# A helical minibinder against a TACK group PIN domain protein

The binder covers a mostly helical surface of its target, a PIN domain-containing protein from the TACK group of archaea. One stretch presents leucines, a phenylalanine and a tryptophan, with arginines at either end. A second offers tyrosines, a threonine and a leucine, and leads into a short charged loop.

Target sequence: MRSREHSLKVLLDTSFLLPSLGVDVGREVAKGLRGLAEADAEIFYSRFSVLEILWVMARLLREGTFDGDRFSLGLRSVVDGGRYRALEEDTYSYGEGLRLYRLGHRDMIDNILYASSLSHGLGFMTLDRELGKFIGEKGLKDNLMFP

The binder has 69 residues and three helices.

Starting sequence: SVEEGLEEIRELIRGLFLDLWELFAASGFSNEETAEALIGAIESAADDRPDPLYEFAIEFLREELRRRQ

Computed backbone of the complex, before any changes:
């Protein structure tokens, strides 16, 4: 996938951003993040993941399991903190995302994340086994990284 | 507080969707296509559960579509 002479470059699916916001999502996410840190990976995120995060956080706020002020601080640290790089999406990414939707994969955000990762030559760190099956069935390029 | 956190989330949602709208427009999407794609993403993320924030986001996008026509 990548040359041994270059740092690993990875787009995170949304679950892998949640620990930076103070949300514990389990051992597989923690394992994946440790592996990326050990590899000194360059880590990217998508604005579409920020959208998904807002839904998760609103649910947690209503359930009383998350502090809204802490969430806001955490989100700013991801966006402004320098550890993660915002992905510059392009026309290919949005068009390909829509094409995947039309082919039957109904999670538009995951479609755009996957397409964006390919467009930028990134690995895509994810827990989404359904996406893996879908891209395999359609003969699409497999850049998925499972923890 | 919870109420303060939710209002901050609403502000972030407005800003994020306006940014996303501009990105879709730059990719050649019509305003109608953009609204449909973004509302579809919200509906996917909402997992068929009623939610005031989901309703807020959809209404914001519909109003934005009207404003741009």
């Amino acid at each position: 996938m990548r040359s041994r002479e270059h740092s690993l470059k990875v787009l995170l699916d949304t679950s892998f951003l949640l620990p930076s916001l103070g949300v514990d999502v389990g051992r597989e996410v923690a394992k994946g993040l440790r592996g990326l840190a050990e590899a000194d990976a360059e880590i990217f995120y998508s604005r579409f993941s920020v959208l998904e995060i807002l839904w998760v956080m609103a649910r947690l706020l209503r359930e009383g399991t998350f502090d809204g002020d802490r969430f806001s601080l955490g989100l700013r640290s991801v966006v402004d903190g320098g550890r993660y790089r915002a992905l510059e999406e392009d026309t290919y990414s949005y068009g390909e995302g829509l094409r995947l939707y039309r082919l039957g994969h109904r999670d538009m955000i995951d479609n755009i994340l996957y397409a964006s990762s390919l467009s930028h030559g990134l690995g895509f760190m994810t827990l989404d086994r359904e996406l893996g099956k879908f891209i395999g069935e359609k003969g699409l390029k497999d850049n998925l990284m499972f923890p | 507080s919870v109420e303060e956190g939710l209002e901050e989330i609403r502000e972030l949602i407005r800003g994020l969707f306006l940014d996303l709208w501009e990105l879709f427009a730059a990719s050649g999407f019509s305003n109608e296509e953009t609204a449909e794609a973004l509302i579809g993403a919200i509906e996917s993320a909402a997992d068929d559960r009623p939610d005031p924030l989901y309703e807020f986001a959809i209404e914001f996008l519909r109003e934005e579509l009207r404003r741009r026509q």

All structures and binding effects described here come from computation, and none from measurement. Each trial mutates the incumbent, the best binder so far, so every mutated position belongs to the binder.

## The hydrophobic face around target Trp55

Trial 1 changes Ala57 to His in the third helix, and our calculations indicate that this strongly favors complex formation. The alanine rests against target Trp55, whereas the histidine only grazes it. Elsewhere, binder Ile13 and Phe17 gain contact with that tryptophan, and binder Glu36 reaches target Leu98. The histidine's own contact does not explain the gain, which may come from a resettling of the surrounding interface. His57 is carried forward.

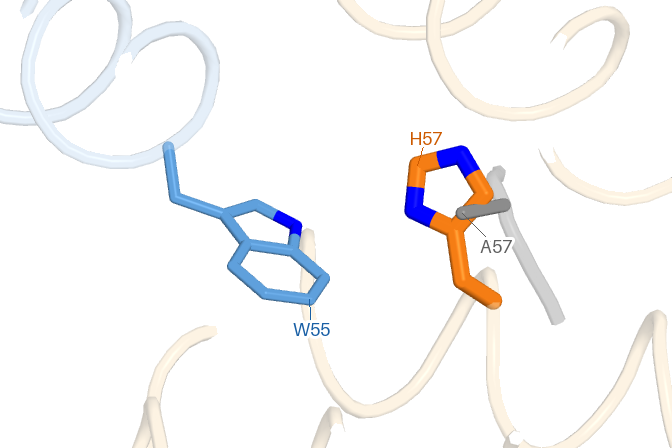
Ala57 to His beside target Trp55, with the old side chain in gray, the new one in orange and the target in blue. Throughout, dashed lines are the polar contacts of just the one model drawn; the description keeps to bonds found in a majority of the models.

Trial 2 pairs Leu6 to Ala with Ile9 to Asp in the first helix, and predicted binding suffers badly. In the incumbent, Leu6 lies against target Ala58, Leu61 and Arg62, while Ile9 covers target Leu54, Met57 and Ala58. The variant cannot be placed reliably on the target, so its contacts are unknown. Shortening one hydrophobic side chain and putting a carboxylate against a nonpolar patch are both plausible costs, but the trial does not separate them. Neither mutation is kept.

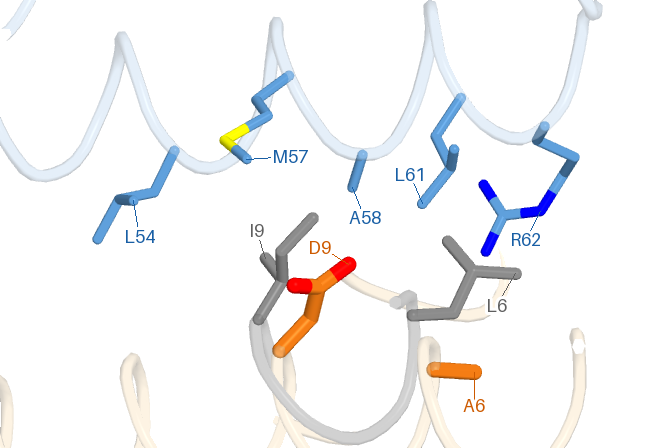
Leu6 to Ala and Ile9 to Asp, overlaid on the earlier design's pose, with target Leu54, Met57, Ala58, Leu61 and Arg62.

Note on trial 3, Phe17 to Leu with Leu20 to Phe: predicted binding goes up. These mutations move an aromatic ring one turn along the first helix. Position 17 keeps target Leu51 but gives up Trp55, while position 20 retains target Arg47 and Phe48 and adds Leu51. Binder Asp19 also forms a salt bridge with target Arg47. The ring may fill the surface better from its new position, although neither mutation can be credited alone. Both enter the incumbent.

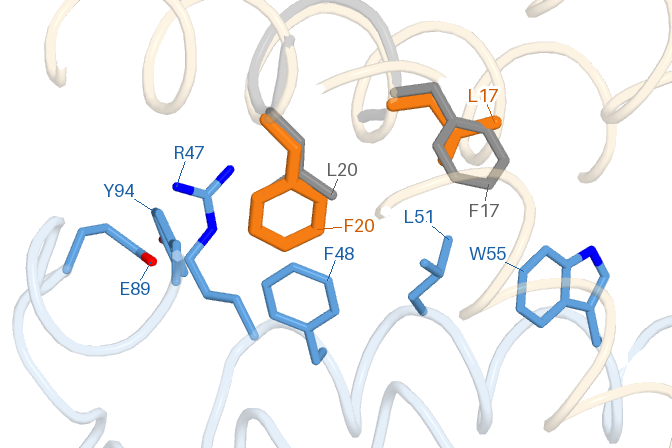
Phe17 to Leu and Leu20 to Phe among target Arg47, Phe48, Leu51, Trp55, Glu89 and Tyr94.

Trial 4 assesses His57 to Ala, and its modelled binding is much stronger than the incumbent's. The alanine restores close contact with target Trp55. Binder Leu16 gains target Val50, binder Ile42 gains target Leu51, and binder Ala41 trades target Met108 for Phe48. Binder Phe24 and Glu33 lose target Phe48 and Leu98, respectively.

This mutation reverses trial 1, yet both directions give large predicted gains. The intervening changes at positions 17 and 20 may alter what fits beside the tryptophan, but the contacts do not settle the matter. Ala57 is carried forward.

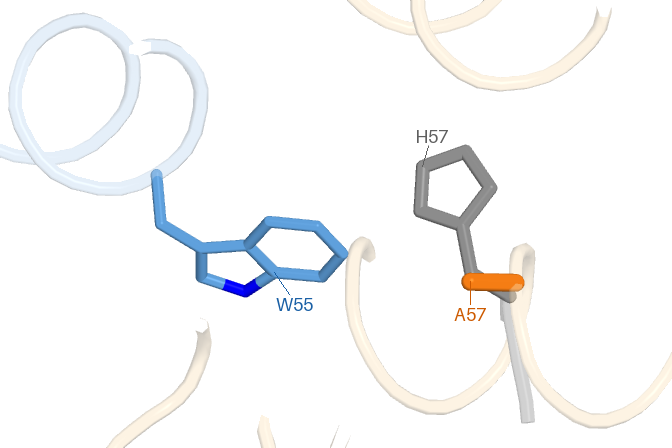
His57 to Ala next to target Trp55.

## The charged sites at target Asp107 and Arg47

Flag on trial 5, Ala37 to Ser with Ser44 to Trp in the second helix: a large predicted loss of affinity. Position 37 skims target Leu98 and Met108 with either side chain. Binder Ser44 hydrogen bonds to target Asp107 and to the backbone of Met108 and Ile109. The tryptophan keeps a bond to target Asp107 and leans on Arg106, but the backbone bonds disappear, as does the bond from binder Glu43 to target Tyr101.

A small hydroxyl can approach a backbone where an indole cannot, making position 44 the likelier cause, though it is not tested alone. The incumbent stands.

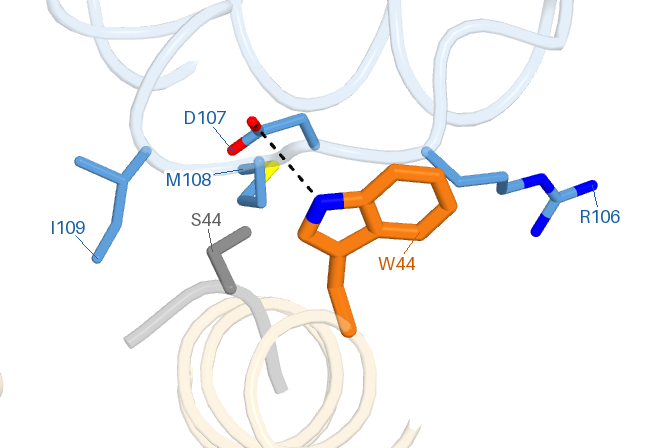
Ser44 to Trp with target Arg106, Asp107, Met108 and Ile109.

Trial 6 combines Leu23 to Asp, Ile42 to Val and Ala57 to Phe, one in each helix, and the calculations indicate that the set favors complex formation. Asp23 keeps the leucine's contact with target Tyr94 and takes over from binder Asp19 in the salt bridge to target Arg47. Val42 stays on target Trp55 but no longer reaches Leu51, and Phe57 meets that tryptophan as the alanine does. Binder Phe29, Glu33 and Glu36 gain target Thr91, Leu98 and Arg102, respectively. The benefit could come from charge pairing, packing or both, and all three mutations are kept.

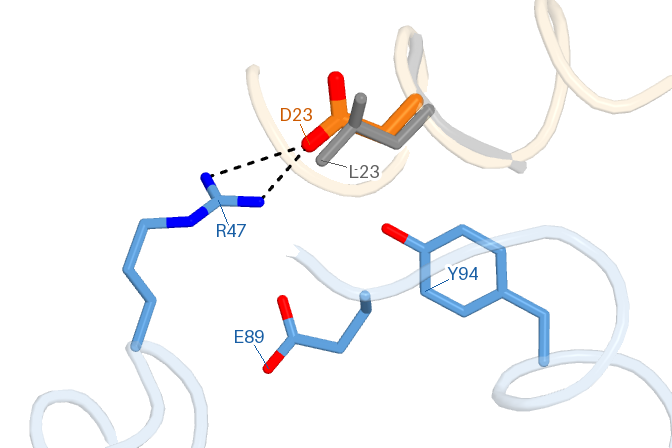
Leu23 to Asp with target Arg47, Glu89 and Tyr94.

## The margins near target Leu61 and Tyr101

As for trial 7, Ile9 to Val with Glu36 to Lys, predicted binding is essentially unaffected. Valine still covers target Leu54 and Met57 but falls short of Ala58. In the second helix, Lys36 keeps target Tyr101 while losing Leu98 and the glutamate's salt bridge to Arg102. Binder Phe29 and Ala37 pick up target Leu98 as binder Glu33 leaves it. The salt bridge appears dispensable in this setting, and a smaller hydrophobic residue seems adequate at position 9. The incumbent is unchanged.

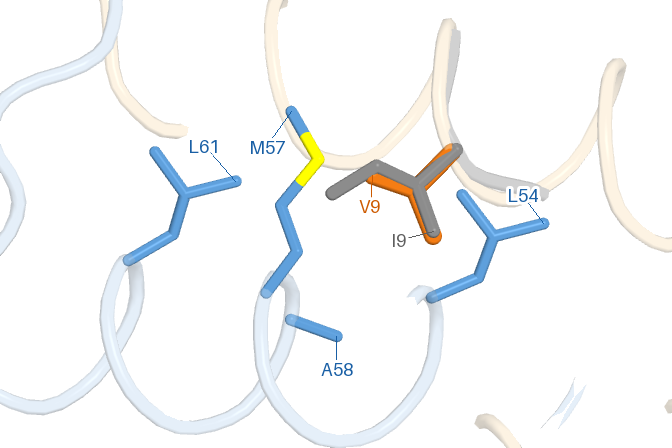
Ile9 to Val with target Leu54, Met57, Ala58 and Leu61.

Note on trial 8, Gly5 to Glu with Ala46 to Ser: computed binding stays put. Near the start of the first helix, glutamate lies against target Leu61, which the glycine hardly reaches. In the second helix, position 46 contacts target Trp55 as either alanine or serine. The added contact may be too peripheral to matter, and neither mutation is retained.

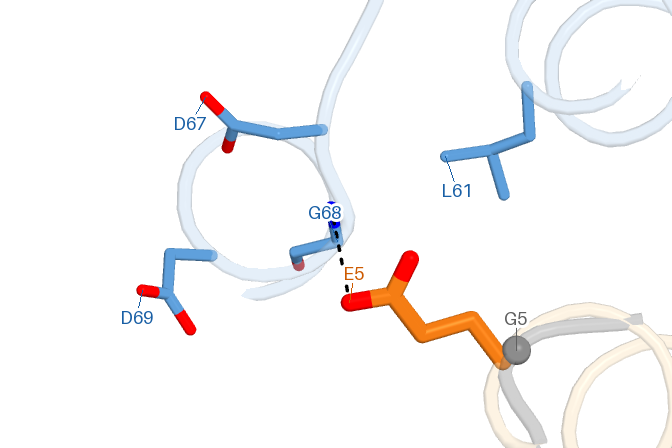
Gly5 to Glu with target Leu61, Asp67, Gly68 and Asp69.

The variant in trial 9 carries Asp23 to Leu and Gly40 to Asn, and its predicted binding is weaker than the incumbent's. Leu23 remains against target Tyr94 but cannot form the salt bridge to Arg47. In the second helix, Asn40 turns the glycine's faint contacts with target Tyr101 and Met108 into close ones and hydrogen bonds to the tyrosine. Meanwhile, binder Ser27 loses its hydrogen bond to target Thr91, binder Phe29 leaves that threonine, and binder Glu33 leaves target Leu98. These losses may outweigh what the asparagine adds, but either mutation could be responsible. Both are dropped.

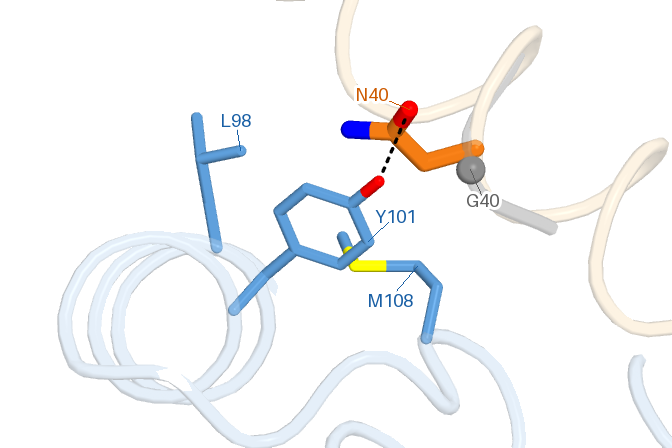
Gly40 to Asn with target Leu98, Tyr101 and Met108.

## Along the first helix, from target Tyr94 to Leu54

Flag on trial 10, Arg14 to Lys with Asp23 to Arg: little or no change in expected affinity. Position 14 has no lasting contact with the target in either form. Arg23 stays on target Tyr94 and brings a positive charge close to Arg47, but it also forms a salt bridge with target Glu88. Binder Asp19 resumes its pairing with target Arg47, which binder Leu16 now touches too. This exchange of partners plausibly offsets the charge reversal. The incumbent keeps Arg14 and Asp23.

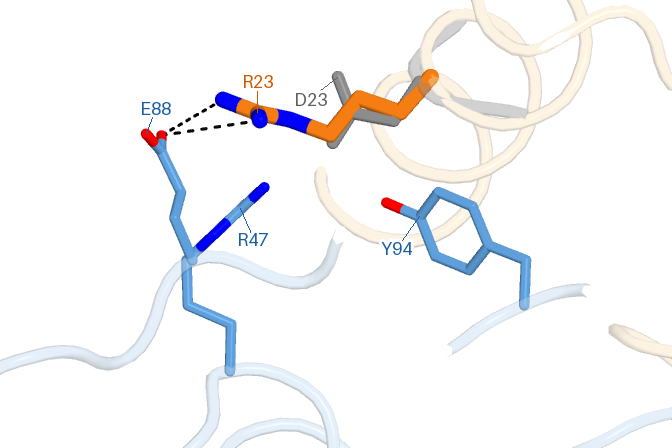
Asp23 to Arg with target Arg47, Glu88 and Tyr94.

Trial 11 changes Ser27 to Ala at the end of the first helix, and our calculations find it neutral toward complex formation. Alanine preserves the contacts with target Thr91 and Tyr94 but lacks the hydroxyl that bonds to the threonine. That bond appears to add little, perhaps because water can satisfy the same groups. The mutation is not adopted.

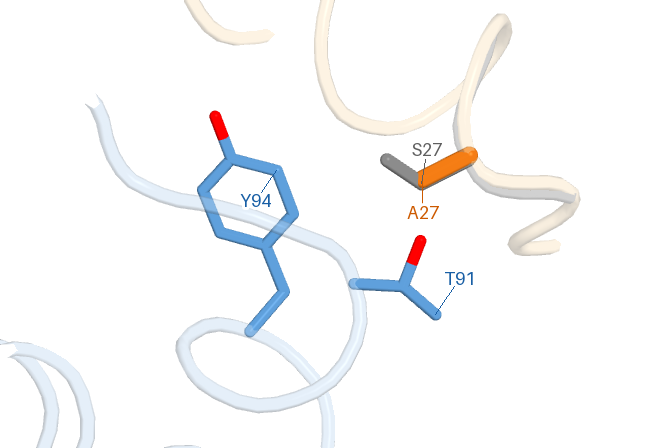
Ser27 to Ala beside target Thr91 and Tyr94.

On the matter of Phe24 to Tyr, in trial 12, modelled binding is about the same. Both rings sit against target Tyr94 from the first helix, and the added hydroxyl finds no new partner. Either aromatic residue seems to serve, and Phe24 stays.

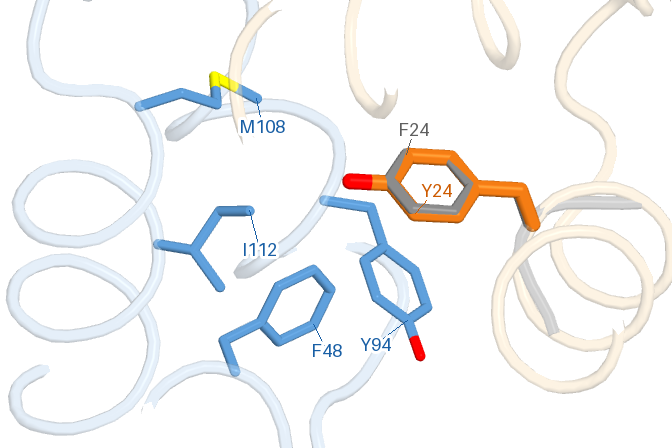
Phe24 to Tyr with target Phe48, Tyr94, Met108 and Ile112.

Note on trial 13, Ser27 to Gly: predicted binding holds steady. Glycine loses the hydrogen bond to target Thr91 and the contact with Tyr94, leaving only a light touch on the threonine. Together with the alanine result, this suggests that the side chain at position 27 contributes little. The incumbent retains serine.

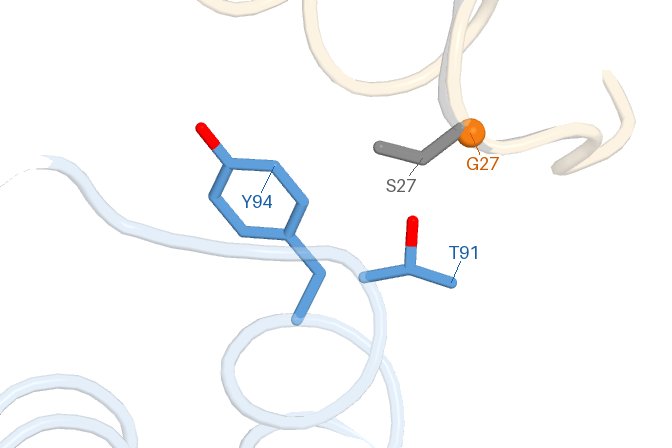
Ser27 to Gly beside target Thr91 and Tyr94.

Trial 14 assesses Ile13 to Trp, Phe29 to Ile and Pro52 to Tyr together, and computed binding is far weaker than the incumbent's. Trp13 touches target Leu51, Leu54 and Trp55 as the isoleucine does, and adds a hydrogen bond to the Leu51 backbone. In the loop after the first helix, Ile29 keeps target Tyr94 but loses Thr91 and Gly95. Tyr52, in the third helix, brushes target Arg62, whereas the proline has no consistent contact.

Binder Ala45 and Phe57 both lose target Trp55, and the bond from binder Ser27 to target Thr91 goes, although new polar contacts form with target Tyr94 and Arg102. A bulky residue at position 13 may crowd its neighbors away from the target's tryptophan, but the three mutations are not separated. None is kept.

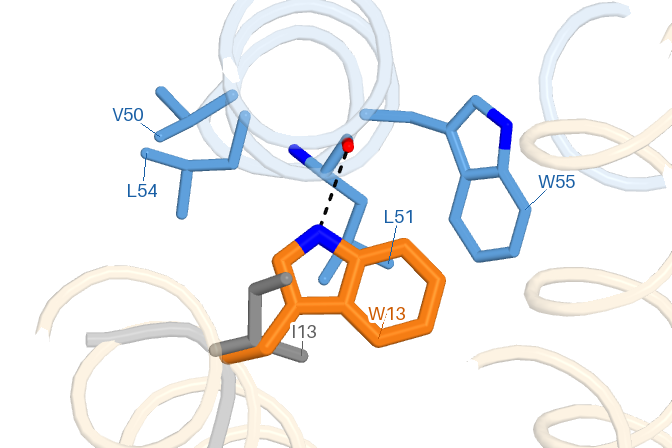
Ile13 to Trp with target Val50, Leu51, Leu54 and Trp55.

Flag on trial 15, which combines Asp23 to Arg, Ser27 to Ala and Ala46 to Ser: no appreciable change in predicted affinity. Arg23 again sits near target Arg47 and pairs with Glu88, while binder Asp19 takes up the bridge to target Arg47. Ala27 gives up the hydrogen bond to target Thr91, Ser46 stays against target Trp55, and binder Phe20 loses target Leu51. Mutations tolerated in separate trials thus appear tolerable together. The incumbent stands.

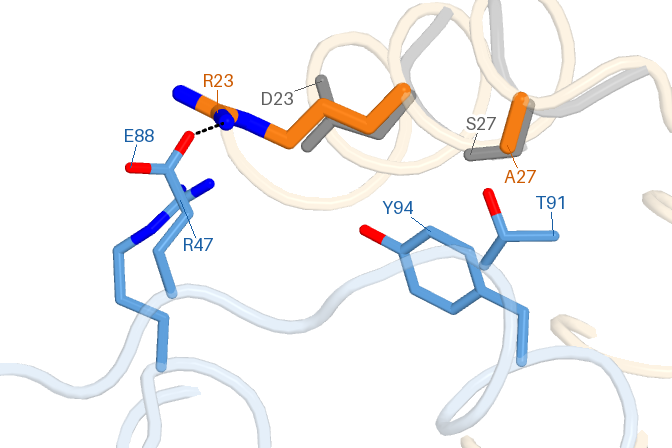
Asp23 to Arg and Ser27 to Ala with target Arg47, Glu88, Thr91 and Tyr94.

Trial 16 pairs Ser27 to Ala with Phe29 to Leu, and the calculations indicate a neutral effect on complex formation. Ala27 now touches only target Thr91, without a hydrogen bond. Leu29 keeps target Gly95 but loses Thr91 and Tyr94, while binder Phe24 gains target Phe48, possibly in compensation. A ring at position 29 therefore seems optional, which makes its removal a less likely explanation for trial 14. Neither mutation is carried forward.

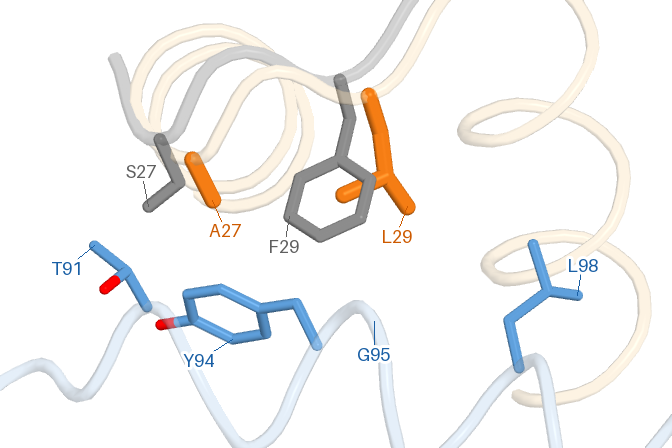
Ser27 to Ala and Phe29 to Leu with target Thr91, Tyr94, Gly95 and Leu98.

## The interface as a whole

The best design overall is the incumbent from trial 6. It differs from the start by Phe17 to Leu, Leu20 to Phe, Leu23 to Asp, Ile42 to Val and Ala57 to Phe. Its interface is modelled with confidence, and it is predicted to bind far better than the starting design.

Final sequence: SVEEGLEEIRELIRGLLLDFWEDFAASGFSNEETAEALIGAVESAADDRPDPLYEFFIEFLREELRRRQ

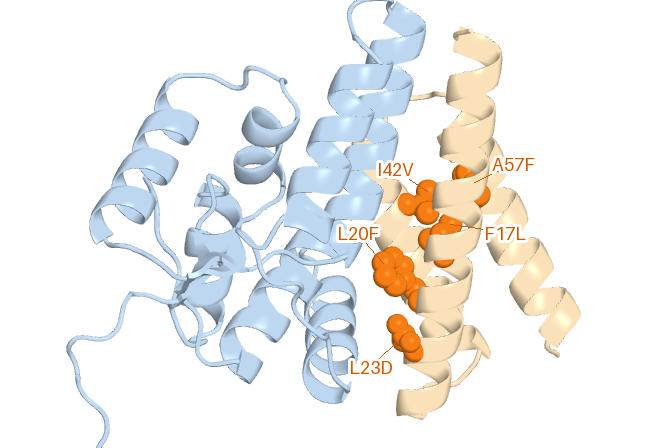
The whole final complex, with the target in pale blue, the binder in pale orange and the side chains that differ from the start as orange spheres.

The predictions favor a continuous hydrophobic stripe on the binder's first helix. Leu6, Ile9, Leu12, Ile13, Leu16, Leu17 and Phe20 cover the target from Arg47 to Arg62, with aliphatic side chains along most of the stripe and the ring preferred at position 20 over 17. Binder Val42, Ala45, Ala46, Leu53 and Phe57 gather around target Trp55. The preference at position 57 seems to depend on its neighbors, and phenylalanine is supported only as part of a combination.

Among polar contacts, the predictions favor a small hydrogen-bonding residue at binder position 44, where serine meets target Asp107 and the adjoining backbone. They also suggest giving target Arg47 an acidic partner, from binder position 23 or 19. There is more freedom around target Thr91 and Tyr94, where binder position 24 accepts Phe or Tyr, position 27 accepts Ser, Ala or Gly, and position 29 accepts Phe or Leu.

The changes to avoid are inferred from combined mutations. The predictions disfavor shortening binder Leu6 while placing a charge at position 9, and removing the acid at position 23 while enlarging Gly40. They also argue against tryptophan at binder positions 13 and 44, where the new contacts come with the loss of existing ones.